Q: The target is a PAS domain-containing protein from Kordiimonas.

Target sequence: MSEYTDLIKQIPLDPRPDLPIFSNILELYYSKRGSKILPSWSDFIITDFIGWHANMALSEKEGGDFRFRIFGTGFADLFGSDFTGKRLCESMAAGHTEACKAHFVNLVQEKHIGWVKGNLPIEGRDFLPFEVIDLPLQDDNGEVTKFLHFISV

Starting minibinder: MTFLEFINLMTKKEVKETYNFYKQLAKVAKQDVKEQGTEKNKKTLKKVIKRYKQIKKLYYKLKGQ

This is the structural model for those sequences.
């Protein structure tokens, strides 16, 4: 097994993953499911994201990739670029685009949570670990069309 | 506490972060209404625009100091 396979995980929704650094955002996310398999973007209210809004992103399915609709300034500072309006895998996973797309294809198909660990991709910071959680959101038809992304360091 | 009161307690850094969030959220809320013009989406857009204007005013006030 290569070390890259340990940096990208797909986690079933049930049971709820025990990820302490994301515990309050996971509590929020699970509270929005109601009777649905997944929350929808419309289930969240403006104030839900206070405390995390600098370190979050919202992406929307577009072709074989996703496009960032919201990209928090803290997320941008950590990665050294503002990816608002950019394609997720094509812009952030250069050299690993196919693995990135495969990860999200699996999350969409299986309705799983993504959990990604690595080191920040900026010269002089590449020793600093980061963690990202990918939380699927469904449309009115039950299809995964958006992701919420949260970063912690 | 009102939203205006709340944002006036923020640090300059927090104000910038919040301004950028509401700027992007306003674009998302506008698109949501365009795709599905429900009463919920329209009310959300109205609330987001109001908050965006409030945080924008504070952001530029602090930037001019």
């Amino acid at each position: 097994m290569s070390e890259y396979t340990d940096l990208i995980k797909q986690i079933p929704l049930d049971p709820r993953p025990d990820l302490p650094i994301f515990s309050n955002i996971l509590e929020l996310y699970y509270s929005k499911r109601g009777s649905k398999i997944l929350p929808s973007w419309s289930d969240f209210i403006i104030t839900d994201f206070i405390g995390w809004h600098a370190n979050m992103a919202l992406s929307e399915k577009e072709g074989g990739d996703f496009r960032f609709r919201i990209f928090g300034t803290g997320f941008a500072d950590l990665f050294g670029s503002d990816f608002t309006g950019k394609r997720l895998c094509e812009s952030m996973a250069a050299g690993h685009t196919e693995a990135c797309k495969a990860h999200f294809v699996n999350l969409v198909q299986e309705k799983h949570i993504g959990w990604v660990k690595g080191n920040l991709p900026i010269e002089g910071r590449d020793f600093l670990p980061f963690e990202v959680i990918d939380l699927p959101l469904q449309d009115d038809n039950g299809e995964v069309t958006k992701f919420l992304h949260f970063i912690s360091v | 506490m009102t939203f205006l009161e709340f944002i006036n307690l923020m640090t300059k850094k927090e104000v910038k972060e919040t301004y950028n969030f509401y700027k992007q959220l306003a674009k998302v809320a506008k698109q949501d209404v365009k795709e599905q013009g429900t009463e919920k989406n329209k009310k959300t857009l109205k609330k987001v625009i109001k908050r965006y204007k409030q945080i924008k005013k504070l952001y530029y006030k602090l930037k001019g100091q």

A: All structures here are computer models, and every effect on binding is predicted from them rather than measured.

Q: On binder helix 2, Asn20 rests against target Thr73. Asparagine 20 to histidine: keep or toss, binding-wise?

A: Keep; predicted binding improves, making this the parent for further mutations. His20 still meets Thr73, and its larger ring may cover that residue better.

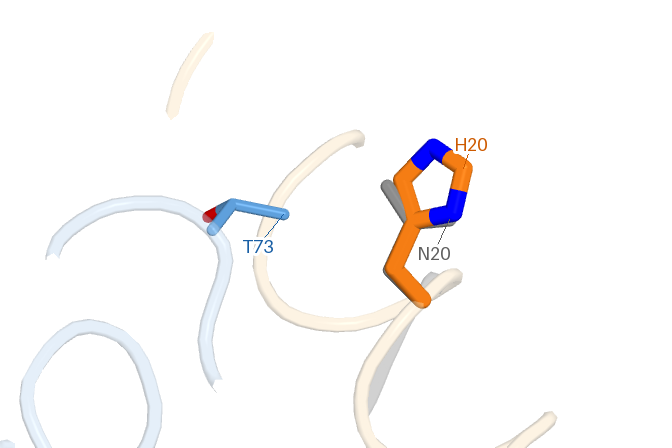
Asparagine 20 to histidine beside target Thr73, with the old side chain gray, the new one orange and the target blue. Each close-up shows one of several predicted models, with close polar atoms joined by dashes; some don't hold up in repeat predictions, and the text doesn't count them.

Q: Binder His20 touches target Thr73, Val28 sits among target Trp41, Leu58, Arg69 and Ile70, and Lys40 hydrogen-bonds to the target's Ser42 backbone. Assess whether histidine 20 to threonine, valine 28 to tryptophan and lysine 40 to tyrosine damage binding.

A: They do; predicted binding suffers badly, and no reliable bound arrangement emerges. Tryptophan may be too bulky for valine's place, though any of the three could be responsible.

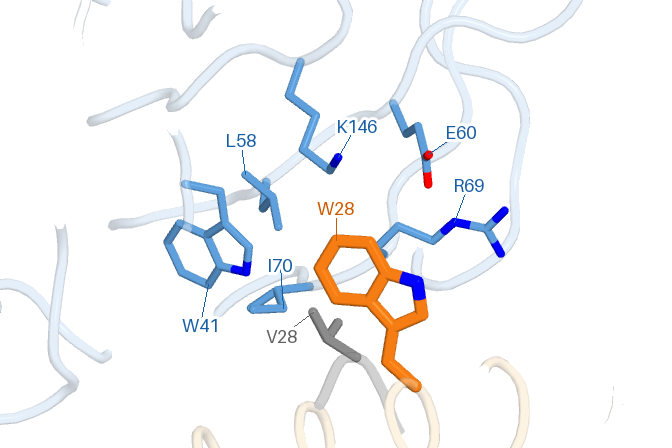
Valine 28 to tryptophan among target Trp41, Leu58, Glu60, Arg69, Ile70 and Lys146.

Q: Binder Tyr22 and Val48 both lean on target Ile46. Do tyrosine 22 to phenylalanine and valine 48 to aspartate improve binding, or are they a liability?

A: They're a large predicted liability. Phe22 still reaches Ile46, but Asp48 doesn't. Despite some new contacts elsewhere, binder Lys47 also leaves Ile46, and Asp32 loses its hydrogen bond to target Trp41. A charge beside hydrophobic Ile46 is a plausible cause, though not an isolated one.

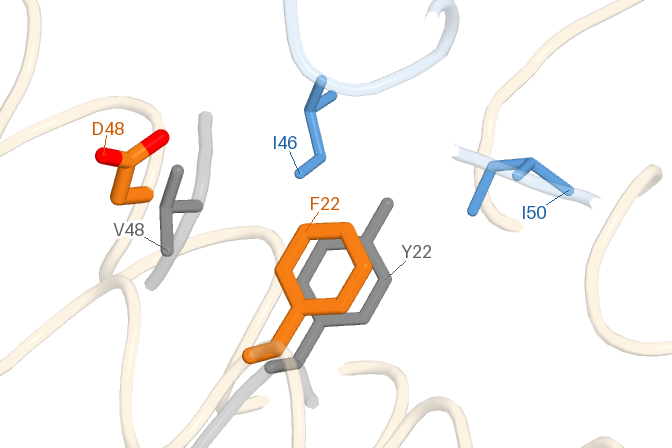
Tyrosine 22 to phenylalanine and valine 48 to aspartate, with target Ile46 and Ile50.

Q: Binder Glu35 lies near another negative charge, target Glu60. Could glutamate 35 to aspartate cost the binder some grip?

A: No, the modelled grip stays about as before, and the parent stands. The shorter Asp35 has no consistent target contact, which suggests the repulsion matters little.

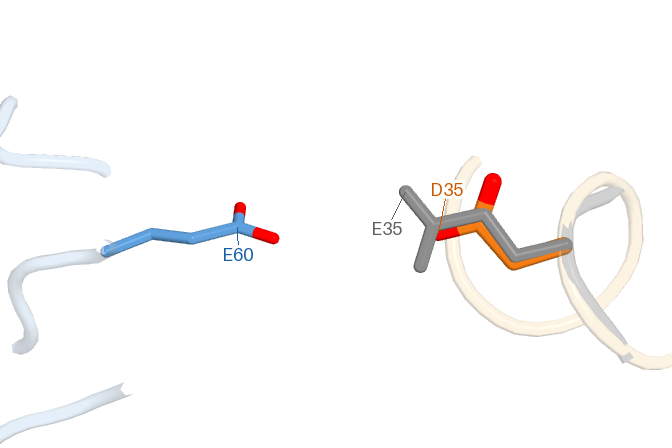
Glutamate 35 to aspartate, with target Glu60.

Q: Binder Gln24 touches target Ile70 and hydrogen-bonds to Thr84 and the Phe71 backbone. Val28 fills its niche by target Trp41, and loop residue Gln36 hydrogen-bonds to target Asp140. Would glutamine 24 to glutamate, valine 28 to tyrosine and glutamine 36 to tyrosine make the binder better?

A: Probably not; it looks far worse, with no trustworthy placement in the model. Lost hydrogen bonds and crowding at position 28 could both contribute.

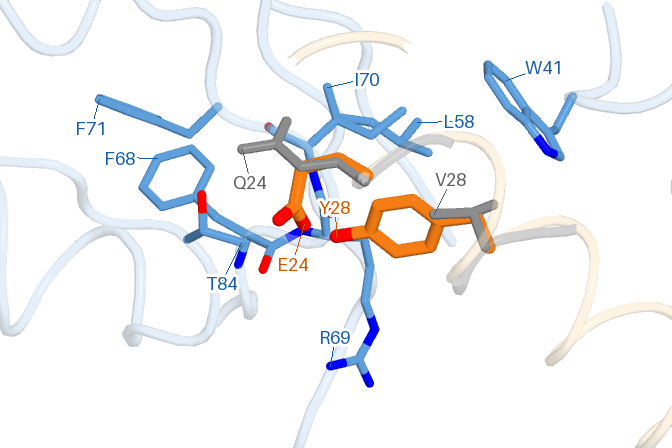
Valine 28 to tyrosine and glutamine 24 to glutamate, overlaid on the parent's pose near target Trp41, Ile70, Phe71 and Thr84.

Q: Binder Glu17 touches target Ala54, Phe21 nestles among target Phe49, His53, Met56 and Ile70, and Asp32 hydrogen-bonds to target Trp41. Glutamate 17 to leucine, phenylalanine 21 to isoleucine and aspartate 32 to threonine: keep or toss?

A: Toss; computed binding worsens sharply, and the binder finds no convincing position. Losing the aromatic ring or the hydrogen-bonding carboxylate may be the cause, but the effects can't be separated.

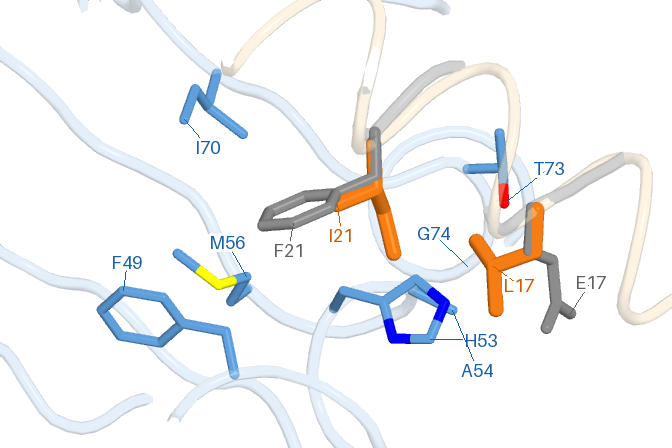
Phenylalanine 21 to isoleucine and glutamate 17 to leucine, overlaid on the parent's pose near target Phe49, His53, Ala54 and Met56.

Q: On binder helix 1, Phe6 touches target Ile50, while Phe21 occupies that largely hydrophobic patch. Assess whether phenylalanine 6 to methionine and phenylalanine 21 to tyrosine damage binding.

A: They don't; predicted binding improves, and this becomes the parent. Met6 has no regular contact here. Tyr21 keeps target His53, Met56 and Ile70 and trades Phe49 for Ile50. Tyrosine may suit the patch by adding a polar tip to the ring, though either mutation could supply the gain.

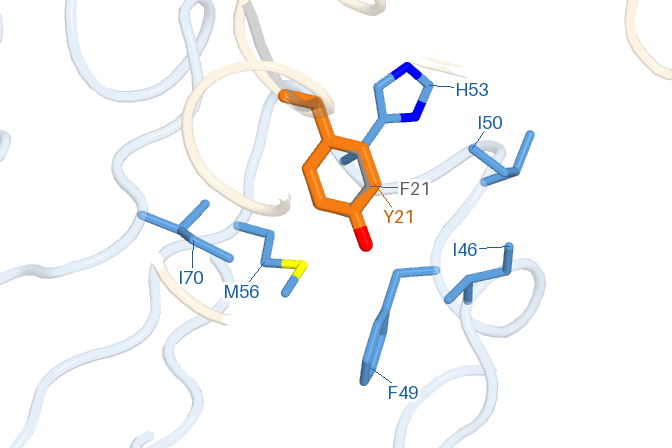
Phenylalanine 21 to tyrosine among target Phe49, Ile50, His53, Met56 and Ile70.

Q: In this parent, Gln24 lies against target Ile70 and Thr84. Does glutamine 24 to leucine improve binding, or is it a liability?

A: It's a severe predicted liability, leaving no dependable complex. Leucine cannot form the hydrogen bonds glutamine makes in related models, so this spot probably needs polarity as well as packing.

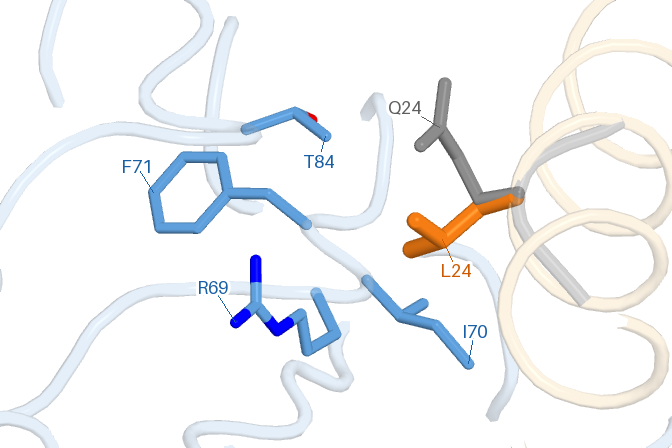
Glutamine 24 to leucine, overlaid on the parent's pose near target Arg69, Ile70, Phe71 and Thr84.

Q: Binder Met6 lacks a regular partner, Gln24 meets target Ile70 and Thr84, and Glu35 neighbours target Glu60. Could methionine 6 to isoleucine, glutamine 24 to methionine and glutamate 35 to histidine cost some grip?

A: Yes, the modelled grip loosens greatly, and the binder's placement is uncertain. Losing glutamine's amide may be enough, given the leucine result.

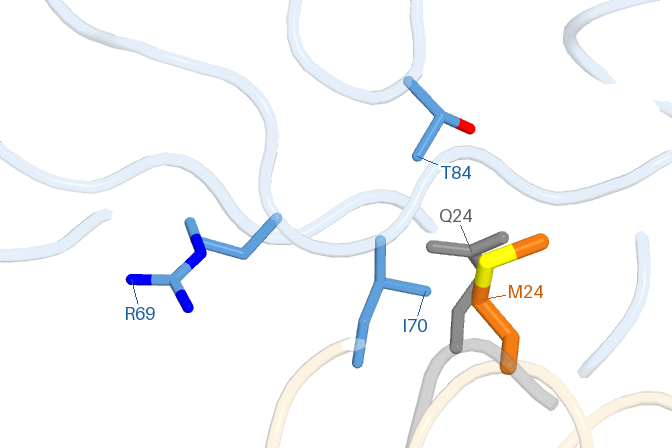
Glutamine 24 to methionine, with target Arg69, Ile70 and Thr84.

Q: Binder Tyr22 now touches target Ile50, Asp32 bonds to target Trp41, and Glu35 remains near target Glu60. Would tyrosine 22 to phenylalanine, aspartate 32 to tyrosine and glutamate 35 to histidine make the binder better?

A: Probably not; the prediction is far worse, without a credible interface. Replacing the small hydrogen-bond acceptor at 32 with a ring is one possible reason.

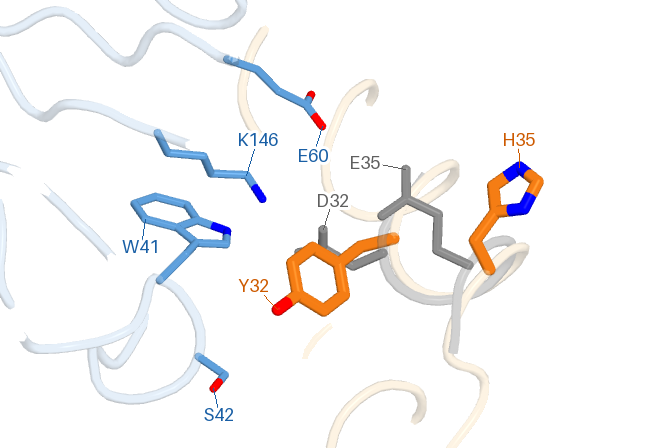
Aspartate 32 to tyrosine and glutamate 35 to histidine, overlaid on the parent's pose near target Trp41, Ser42, Glu60 and Lys146.

Q: On binder helix 3, Val48 contacts target Ile46. Valine 48 to alanine: keep or toss?

A: Either. Predicted binding is essentially unaffected, and the parent retains valine. Ala48 only grazes Ile46, so close packing here seems dispensable.

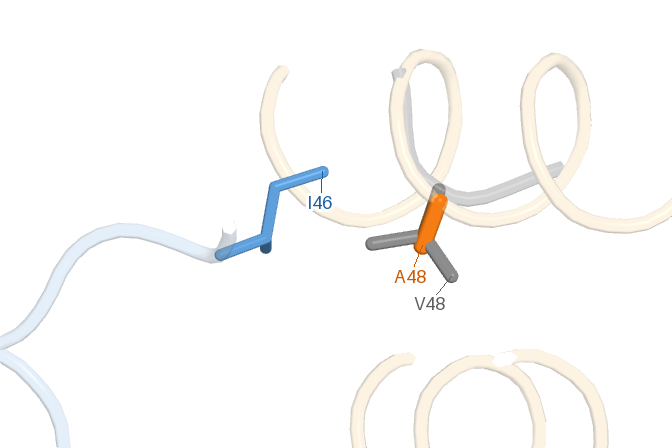
Valine 48 to alanine beside target Ile46.

Q: Gly64, near the binder's end, has no lasting target contact. Assess whether glycine 64 to alanine damages binding.

A: It doesn't; computed binding is stable, presumably because alanine also stays clear of the target. The mutation isn't carried forward.

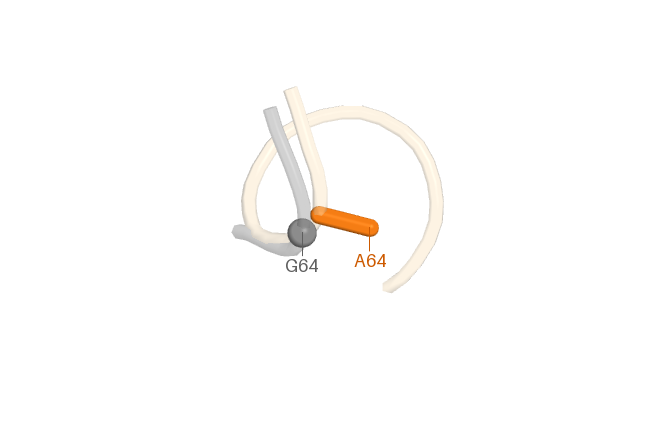
Glycine 64 to alanine, with no target residue close enough to draw.

Q: Binder His20 touches target Thr73 and now hydrogen-bonds to the Phe71 backbone, while Asp32 bonds to target Trp41. Do histidine 20 to serine and aspartate 32 to tyrosine improve binding, or are they a liability?

A: They're a major predicted liability, and the binder sits differently. Ser20 loses steady contact. Tyr32 lies against target Trp41, Ile45, Ile46, Phe49 and Ile70 and hydrogen-bonds to the Phe44 and Ile45 backbones. Those contacts apparently cannot make up for the original arrangement.

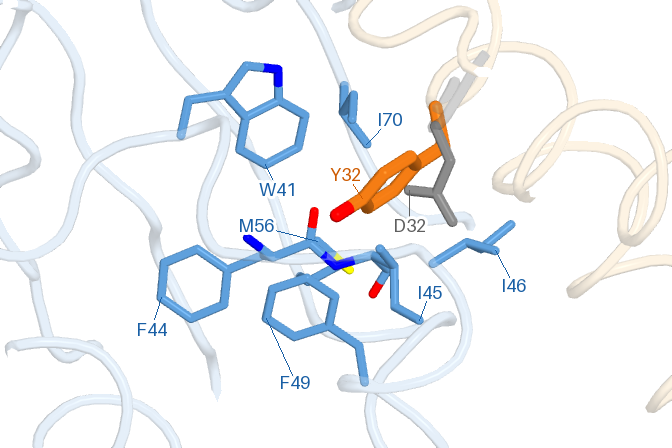
Aspartate 32 to tyrosine near target Trp41, Phe44, Ile45 and Ile46, with the parent overlaid on the new pose.

Q: Binder Val28 is surrounded by target Trp41, Leu58, Arg69 and Ile70. Could valine 28 to tyrosine alone cost some grip?

A: Yes, the predicted grip loosens drastically, with no well-defined complex. The niche probably fits a compact hydrophobic group but not a large ring, consistent with both earlier aromatic replacements.

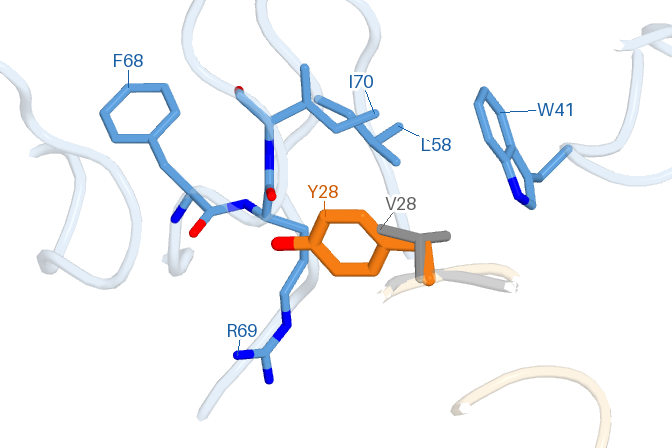
Valine 28 to tyrosine, overlaid on the parent's pose among target Trp41, Leu58, Arg69 and Ile70.

Q: Binder Lys27 and Lys50 have no stable target partners, and Arg51 rests on target Ile46. Would lysine 27 to glycine, lysine 50 to glutamate and arginine 51 to histidine make the binder better?

A: Probably, yes; predicted binding improves, and this is the new parent. Gly27 brushes target Arg69, Glu50 stays free, and His51 keeps the Ile46 contact. Binder Lys40 gains packing against target Ser42, while Gln24 and Leu25 lose packing against target Thr84 and Ile46, respectively. These shifts don't clearly explain the gain.

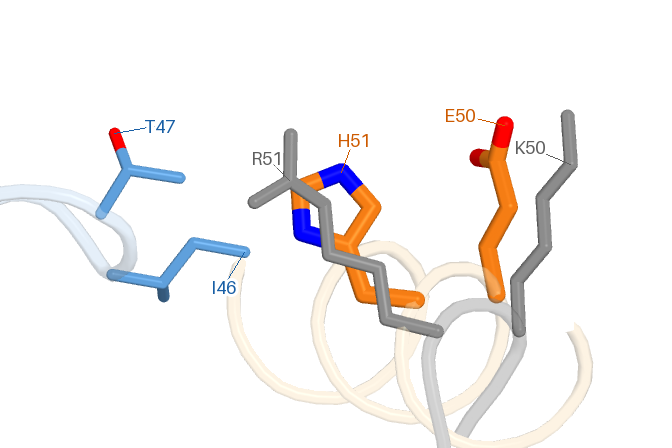
Arginine 51 to histidine and lysine 50 to glutamate, with target Ile46 and Thr47.

Q: Binder Thr18 hydrogen-bonds to target His53. Threonine 18 to tyrosine: keep or toss?

A: Toss; modelled binding worsens greatly. Tyr18 presses on target Ile50 and His53 without that bond. Binder Tyr21 leaves target Met56 and Ile70 and bonds to the Ile46 backbone, suggesting that the added bulk displaces a useful neighbour.

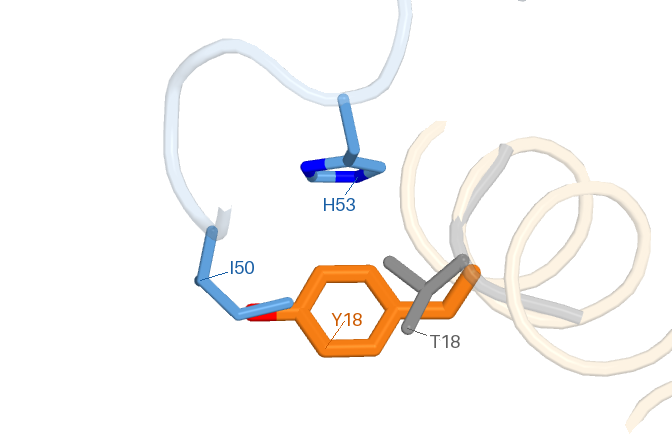
Threonine 18 to tyrosine beside target Ile50 and His53.

Q: Binder Asp32 bonds to target Trp41, and Lys47 lies along target Ile46. Assess whether aspartate 32 to glutamate and lysine 47 to asparagine damage binding.

A: They don't; predicted binding holds about steady, and the parent stays. Glu32 exchanges the hydrogen bond for packing against Trp41 and a salt bridge to target Lys146, while Asn47 scarcely reaches Ile46. Gains and losses may cancel.

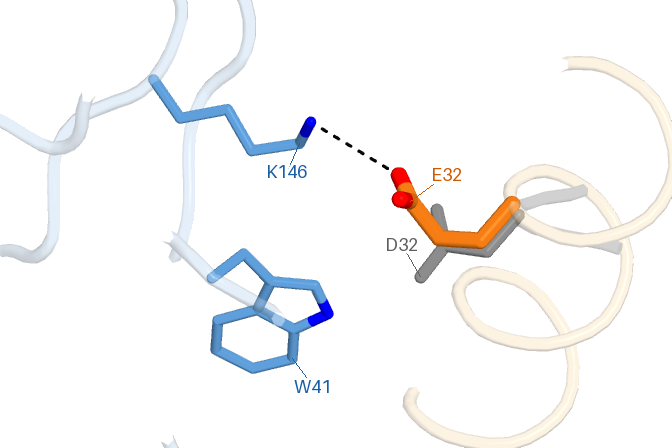
Aspartate 32 to glutamate, with target Trp41 and Lys146.

Q: Binder Leu25 touches target Trp41, and His51 touches target Ile46. Do leucine 25 to asparagine and histidine 51 to glutamate improve binding, or are they a liability?

A: They're a large predicted liability, with no reliable docking. Both put strongly polar groups against hydrophobic surfaces, so either could be at fault.

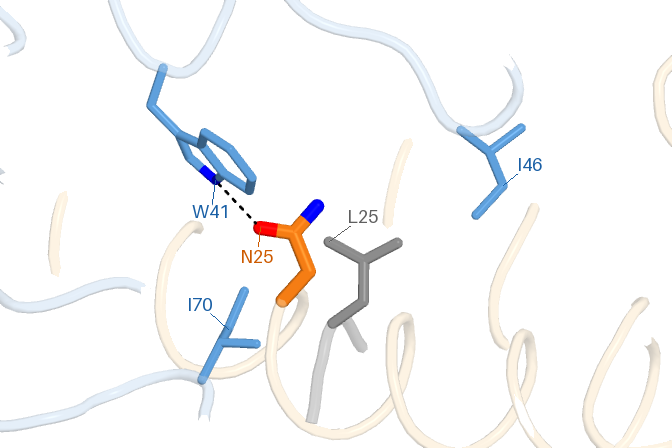
Leucine 25 to asparagine, with target Trp41, Ile46 and Ile70.

Q: Which design comes out best overall?

A: The current parent, which carries Met6, His20, Tyr21, Gly27, Glu50 and His51. It is predicted to bind far better than the start, through a confidently modelled interface.

Final sequence: MTFLEMINLMTKKEVKETYHYYKQLAGVAKQDVKEQGTEKNKKTLKKVIEHYKQIKKLYYKLKGQ

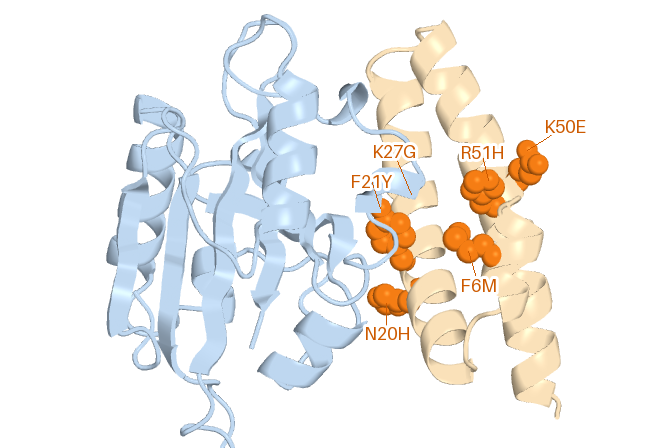
The final complex, with the target pale blue, the binder pale orange and side chains that differ from the start as orange spheres.

Q: What does this target want from a binder?

A: The predictions favor an interface carried by binder helix 2. Compact Val28 fits among target Trp41, Leu58, Arg69 and Ile70, hydrophobic Leu25 covers Trp41, and an aromatic ring at 21 reaches target Met56 and Ile70. Around these, they favor hydrogen bonds from Thr18 to target His53 and from His20 and Gln24 to the target's Phe71 backbone, plus an acidic residue at 32. Helix 3 covers target Ile46 and tolerates some trimming.

They argue against large rings at binder positions 18 and 28 and a hydrophobic replacement for Gln24. Less certainly, since these mutations come only in combinations, they also disfavor tyrosine at 32 and negative charges facing target Ile46.